Minibinder design against acyl carrier protein

The target is acyl carrier protein from Frisingicoccus sp.

Target sequence: MLERIKETIANTLAVDADIIKPETSLKEDLEADSLDFVELVMSLEDEFDVKIGEDDTAKIQTVQDIIDYLKAQGVEE

Starting binder sequence: SLREAWRIFYRGMNLYMRRKAEAAKHPSEEARMFLREMRHYLKAFLDVLLEWDEEEERRARAAGLPPPNQ

Here is the predicted structure of the unmutated complex.
Amino acid sequence: MLERIKETIANTLAVDADIIKPETSLKEDLEADSLDFVELVMSLEDEFDVKIGEDDTAKIQTVQDIIDYLKAQGVEE
Amino acid sequence: SLREAWRIFYRGMNLYMRRKAEAAKHPSEEARMFLREMRHYLKAFLDVLLEWDEEEERRARAAGLPPPNQ
Repeated sequence: MLERIKETIANTLAVDADIIKPETSLKEDLEADSLDFVELVMSLEDEFDVKIGEDDTAKIQTVQDIIDYLKAQGVEE
Repeated sequence: SLREAWRIFYRGMNLYMRRKAEAAKHPSEEARMFLREMRHYLKAFLDVLLEWDEEEERRARAAGLPPPNQ
């Protein structure tokens, strides 16, 4: 799961997957703006075949938040 | 309507993401410029939609309705 999440982030934000850790903040550490974030959410939905609602996207700040959300949706690595 | 505006925005996002993936496979200056322009328009559109969505959410919360989602 984590490796797929890192690759999705790296491709969307054009950053090196190796710098991405569970504690990495999407906005603060990777400097994702609001459009980058929407694009990332859509990429994650496609990659993991899930739906991420607006209220859920507000809770996602770090990579760990993504992991926790996907696990709560029943996605398994 | 706000819901329809979000649908248009997401159609634009899907096109943008598809073109971005194609440009990664076949890079060109034309593709780069096209994506840059699309990104600018989508960002401006998103900014408007987020403000509109917050206004509608405030109104719905006051009336006990669910917020708009797409």

All structures and binding outcomes here are computed, not measured.

1. The first candidate puts glutamine in place of the binder's Phe9 and isoleucine in place of its Met17. The predicted result is a large loss of binding relative to the parent sequence. Phe9 originally rests against target Leu35 and Val38, and Met17 against target Glu39, Met42 and Ser43. The candidate has no reliable pose, so lost hydrophobic packing is only a plausible cause.

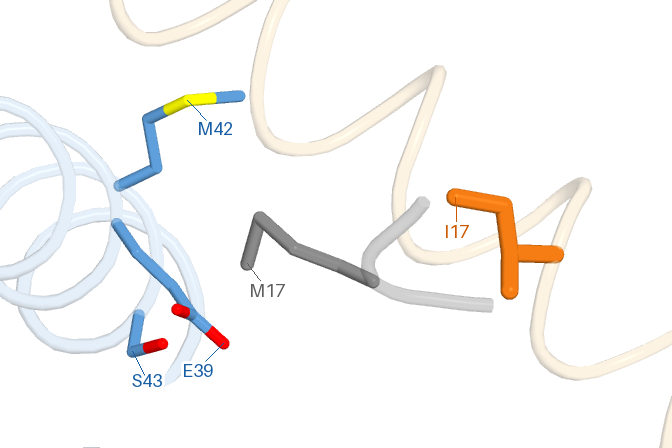
Isoleucine (orange) in place of Met17 (gray), overlaid on the parent's pose, with target Glu39, Met42 and Ser43 (blue). These views use one predicted model apiece and draw its polar contacts as dashes; some don't hold up in repeat predictions, and the text doesn't count them.

2. Phenylalanine in place of Met17 and leucine in place of Pro68, versus the parent sequence: modelled binding is far weaker. No dependable pose emerges. Pro68 lies in a loop without lasting target contact, so suspicion falls on fitting a rigid ring where flexible methionine sat.

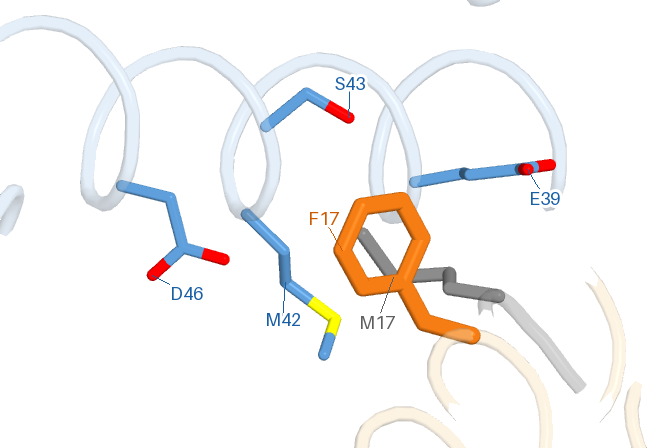
Phenylalanine in place of Met17, with target Glu39, Met42, Ser43 and Asp46.

3. With arginine in place of Met17 and alanine in place of binder Glu54, the candidate is expected to bind more avidly than the parent sequence. Arg17, on helix 1, keeps the packing against target Glu39 and Met42, and adds a hydrogen bond to Ser43 and a salt bridge to Asp46. Its long stem and charged tip probably explain the gain, since binder position 54 makes no stable contact. Binder Lys43 loses its packing against target Asp33. Both mutations carry forward.

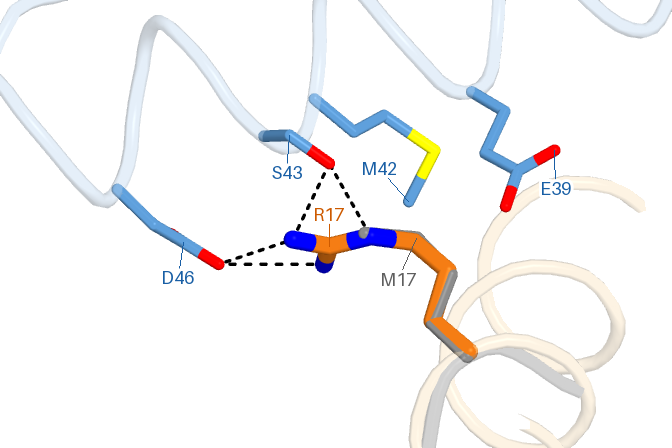
Arginine in place of Met17, with target Glu39, Met42, Ser43 and Asp46.

4. For threonine in place of Lys20 and lysine in place of Arg39, the computed result is a large loss of binding. Thr20 gives up a hydrogen bond to the backbone of target Thr12 and a salt bridge to target Glu39. Lys39 retains arginine's contacts with target Leu35 and Asp36 but loses the bridge to Asp33, perhaps because its smaller charged group cannot span the aspartates.

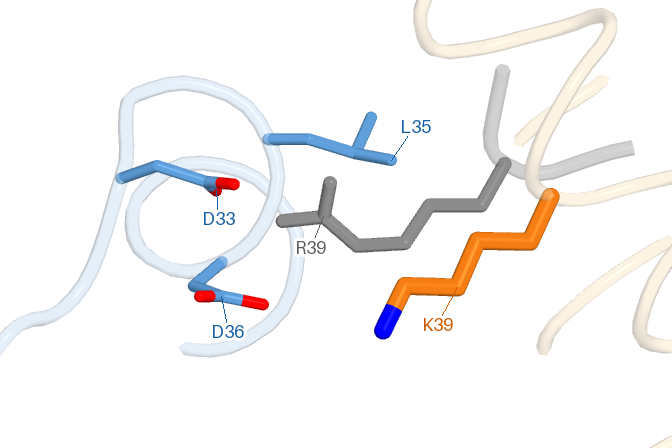
Lysine in place of Arg39, with target Asp33, Leu35 and Asp36.

5. Methionine in place of Arg17, methionine in place of Leu42 and glycine in place of Leu46, versus the parent sequence: predicted binding is much weaker. The polar links to target Ser43 and Asp46 disappear, as does Leu46's packing against target Ser34 and Leu35. Binder Met42 still meets target Leu35. Glycine may also destabilize helix 2.

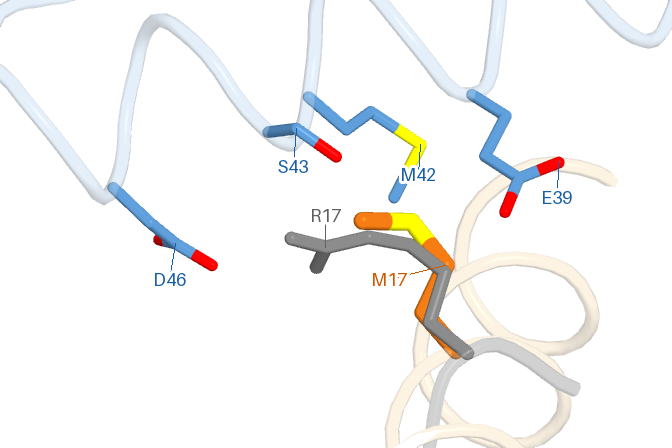
Methionine in place of Arg17, with target Glu39, Met42, Ser43 and Asp46.

6. A candidate with tryptophan in place of Phe9, glutamine in place of Arg39 and phenylalanine in place of Leu42 is expected to bind far less avidly. The original residues all meet target Leu35. Larger rings could crowd it, and glutamine cannot form salt bridges, but the pose is too uncertain to confirm either explanation.

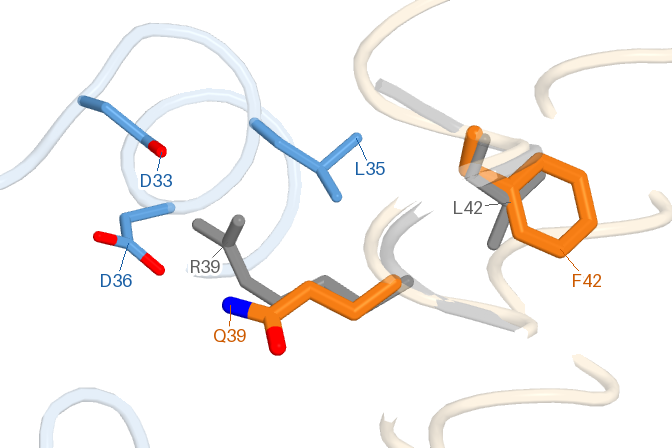
Glutamine in place of Arg39 and phenylalanine in place of Leu42, overlaid on the parent's pose, with target Asp33, Leu35 and Asp36.

7. Histidine in place of Tyr10, leucine in place of Arg17 and leucine in place of Arg39 give a large predicted loss of binding. In the parent sequence, Tyr10 leans on target Met42, while the arginines pair with target aspartates. The candidate cannot be placed reliably, though removing positive charge opposite an acidic surface is a likely cost.

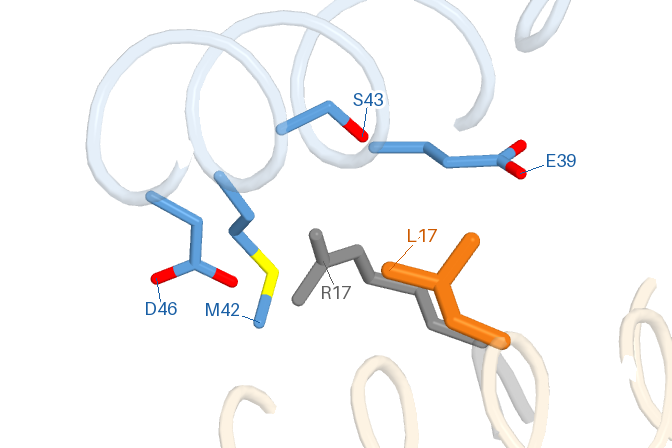
Leucine in place of Arg17, overlaid on the parent's pose, with target Glu39, Met42, Ser43 and Asp46.

8. Asparagine in place of Arg39 and glutamate in place of Asp47, versus the parent sequence: modelled binding is weaker. Short, neutral Asn39 only grazes target Leu35 and loses the bridges to Asp33 and Asp36. Glu47 drops a faint contact with target Ser34. Binder Lys43 now pairs with target Asp33, which may cushion the loss.

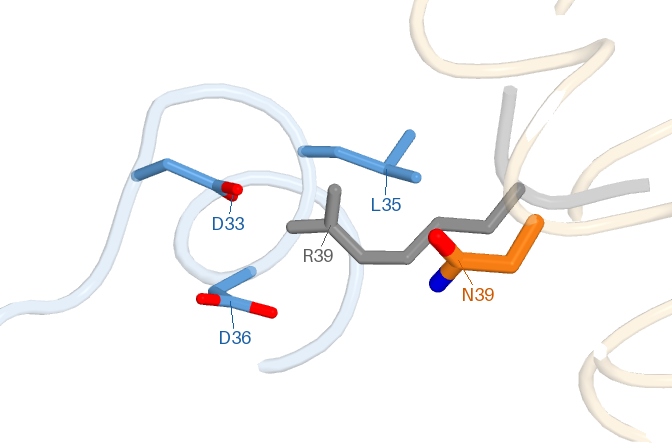
Asparagine in place of Arg39, with target Asp33, Leu35 and Asp36.

9. With arginine in place of both Met33 and Glu57, the candidate is expected to bind more avidly than the parent sequence. Arg57, on helix 2, forms a salt bridge to target Glu54 where glutamate had no lasting contact. This charge reversal is the likelier contributor, as binder position 33 stays off the interface. Both mutations are kept.

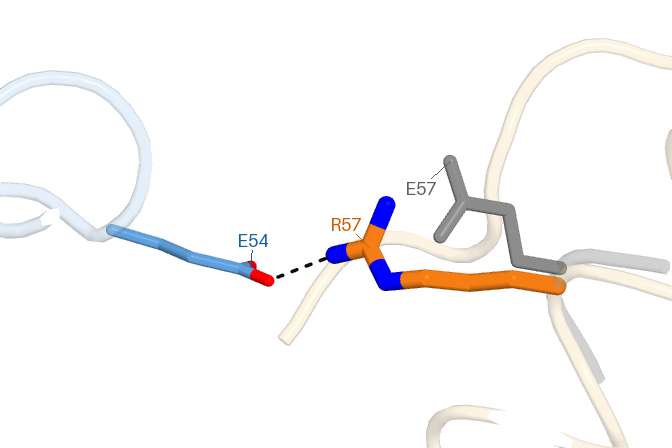
Arginine in place of Glu57, with target Glu54.

10. For aspartate in place of Asn14, lysine in place of Arg39 and asparagine in place of Leu46, the computed result is a large loss of binding. Lys39 again misses target Asp33. Asn46 trades packing against target Ser34, Leu35 and Val38 for a hydrogen bond to Ser34, probably a poor exchange on this hydrophobic patch. Position 14 still brushes target Met42, while binder Tyr10 shifts from that residue to target Val38, which binder Phe9 leaves.

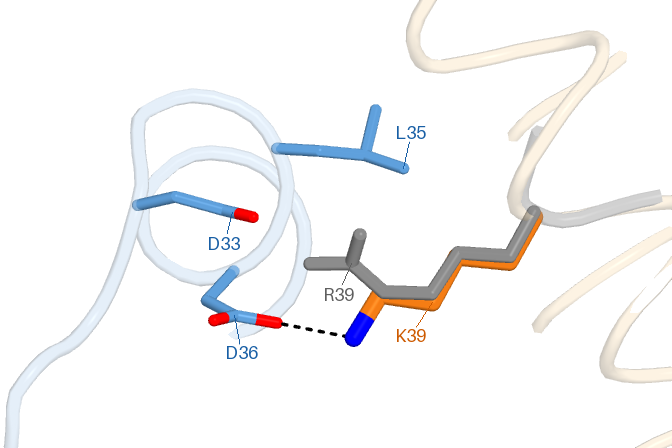
Lysine in place of Arg39, with target Asp33, Leu35 and Asp36.

11. Histidine in place of Arg17 and methionine in place of Lys43, versus the parent sequence: predicted binding is far weaker. There is no trustworthy pose. Histidine, shorter and mostly neutral, is unlikely to keep the bridge to target Asp46, and methionine removes a positive charge beside target Asp33.

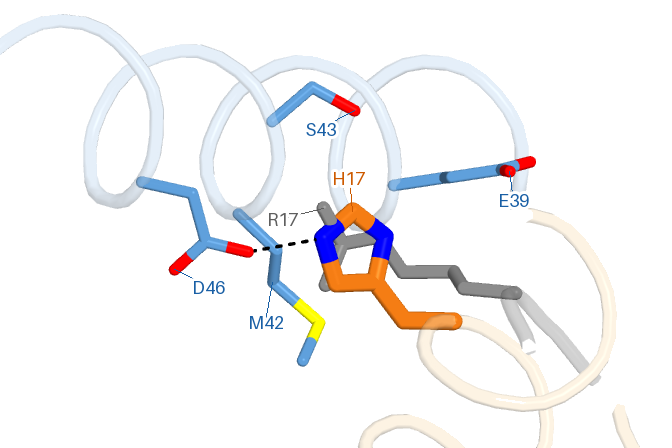
Histidine in place of Arg17, with target Glu39, Met42, Ser43 and Asp46.

12. The candidate with glutamate in place of Tyr41 and leucine in place of Ala63 is expected to bind about as well as the parent sequence. Neither helix 2 position engages the target before or after, which probably explains the tolerance. Neither mutation is kept.

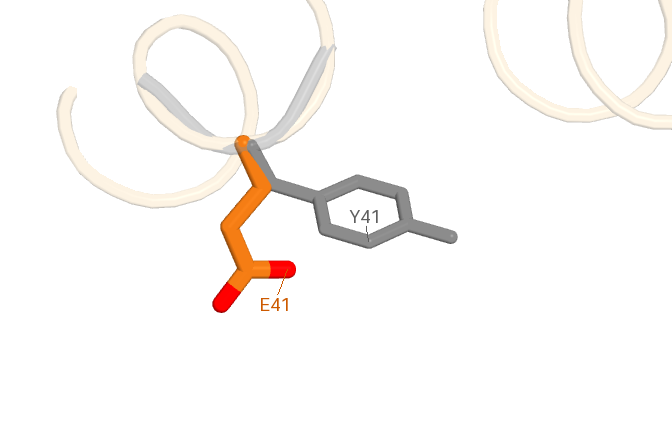
Glutamate in place of Tyr41, with no target residue near enough to draw.

13. Leucine in place of Phe9, glutamine in place of Arg39 and arginine in place of Lys43 produce a large predicted loss of binding. Leu9 falls out of contact with target Leu35 and Val38, and Gln39 only skims target Leu35 and Asp36. Arg43 gains a bridge to target Asp33, and binder Asn14 and Arg17 gain packing, but these apparently cannot compensate.

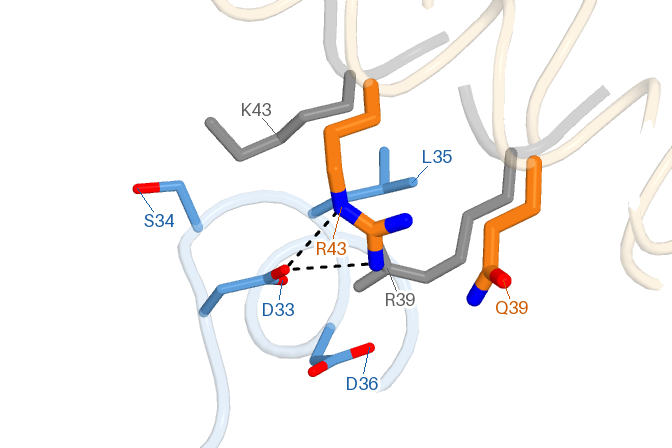
Arginine in place of Lys43 and glutamine in place of Arg39, with target Asp33, Ser34, Leu35 and Asp36.

14. Isoleucine in place of Asn14 and histidine in place of Gln70, versus the parent sequence: modelled binding is about the same. Old and new residues alike make only glancing contact, position 14 with target Met42 and position 70 with target Glu54. Added packing between Arg17 and target Ser43 brings no evident benefit, and the parent sequence stays.

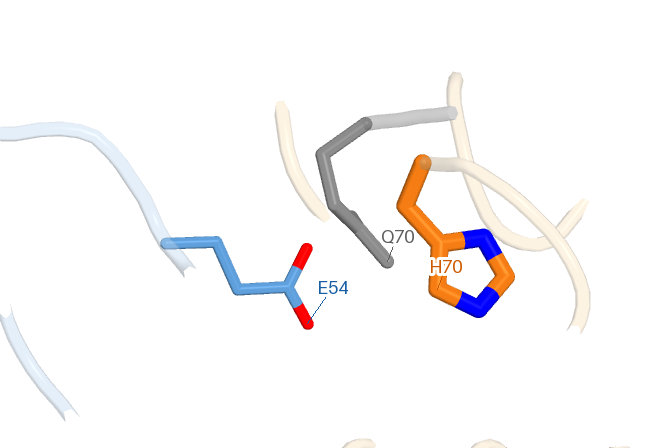
Histidine in place of Gln70, with target Glu54.

15. With leucine in place of Lys43 and glutamate in place of Arg57, the candidate is expected to bind less avidly. Leu43 keeps contact with target Leu35 but not Asp33, and the bridge to target Glu54 vanishes. This fits a useful role for Arg57, although the mutations' effects cannot be separated.

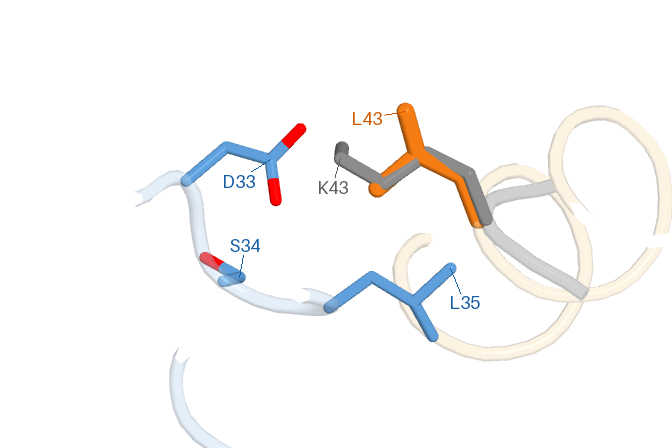
Leucine in place of Lys43, with target Asp33, Ser34 and Leu35.

16. For methionine in place of Leu50, threonine in place of Asp53 and arginine in place of Glu55, the computed result is a gain in binding over the parent sequence. Asp53 sits near the equally negative target Glu54, so neutral threonine plausibly relieves repulsion without making a contact of its own. Position 50 still grazes target Ser34, and binder position 55 has no stable partner. All three mutations carry forward.

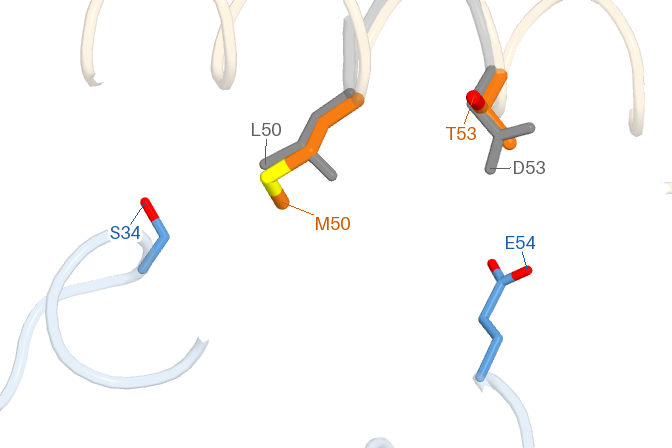
Methionine in place of Leu50 and threonine in place of Asp53, with target Ser34 and Glu54.

17. Threonine in place of Lys20, phenylalanine in place of Met50 and tryptophan in place of Arg57, versus the parent sequence: predicted binding is far weaker. Thr20 loses the links to target Thr12 and Glu39, and Trp57 exchanges the bridge to target Glu54 for a light touch on Asp55. New packing, of Phe50 against target Ser34 and binder Trp6 against target Glu54, seems a poor substitute.

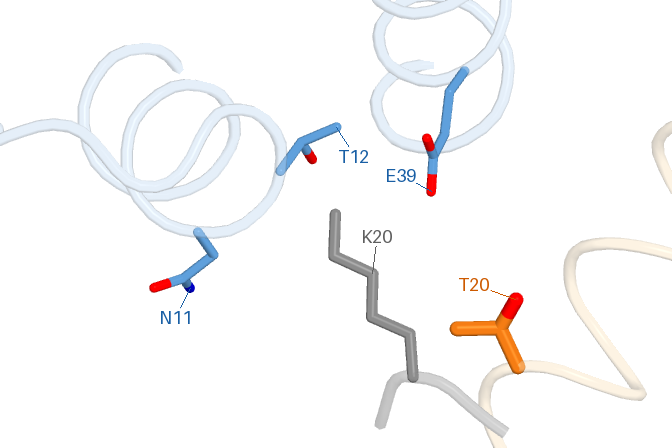
Threonine in place of Lys20, with target Asn11, Thr12 and Glu39.

18. A candidate with serine in place of Lys20, asparagine in place of Asp47 and histidine in place of Gln70 is expected to bind far less avidly. Ser20 reaches neither Thr12 nor Glu39 on the target, the likeliest cause, since His70 preserves the hydrogen bond that Gln70 now makes to target Glu54. Asn47 loses a faint contact with target Ser34, and binder Lys43 leaves target Leu35 for a bridge to Asp33.

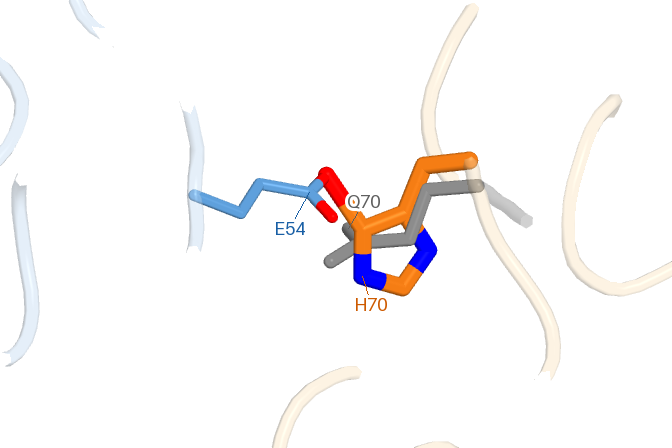
Histidine in place of Gln70, with target Glu54.

19. Leucine in place of Lys20 and asparagine in place of Arg39 give a large predicted loss of binding. No reliable pose is found, but neither neutral side chain could reproduce the parent's salt bridges to target Glu39, Asp33 and Asp36.

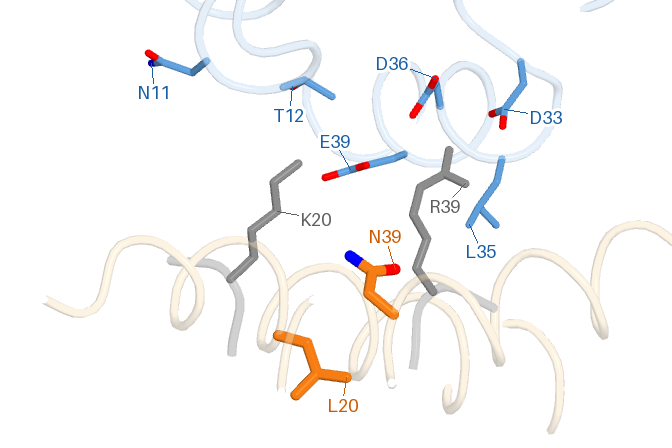
Asparagine in place of Arg39 and leucine in place of Lys20, overlaid on the parent's pose, with target Thr12, Asp33, Leu35, Asp36 and Glu39.

The best design is candidate 16, which includes the mutations of candidates 3 and 9 and is predicted to bind far better than the starting binder, with a confidently modelled interface.

Final sequence: SLREAWRIFYRGMNLYRRRKAEAAKHPSEEARRFLREMRHYLKAFLDVLMEWTARERRRARAAGLPPPNQ

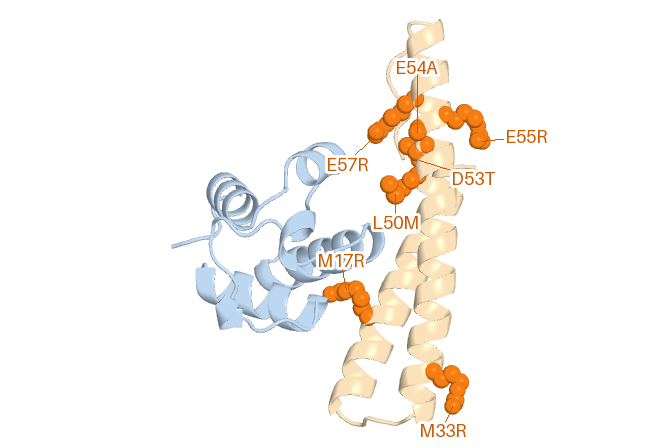
The final complex, with the target pale blue, the binder pale orange and side chains that differ from the start as orange spheres.

Against this target, the predictions favor a hydrophobic center bordered by long, positive side chains, though mutations come in groups and individual roles remain inferences. Binder Phe9, Tyr10, Met13, Leu42 and Leu46 supply aromatic and aliphatic cover for target Leu35, Val38 and Met42. Around them, Arg17 reaches target Ser43 and Asp46, Lys20 reaches target Thr12 and Glu39, Arg39 spans target Asp33 and Asp36, and Arg57 pairs with target Glu54. Lys43 adds packing against target Leu35, and a neutral residue at binder position 53 appears preferable to an acid.

The predictions disfavor shortening or neutralizing those basic residues, including lysine in place of Arg39, as well as replacing Phe9 or putting glycine or a polar residue at binder position 46. Binder positions 14, 41, 63 and 70 look more tolerant.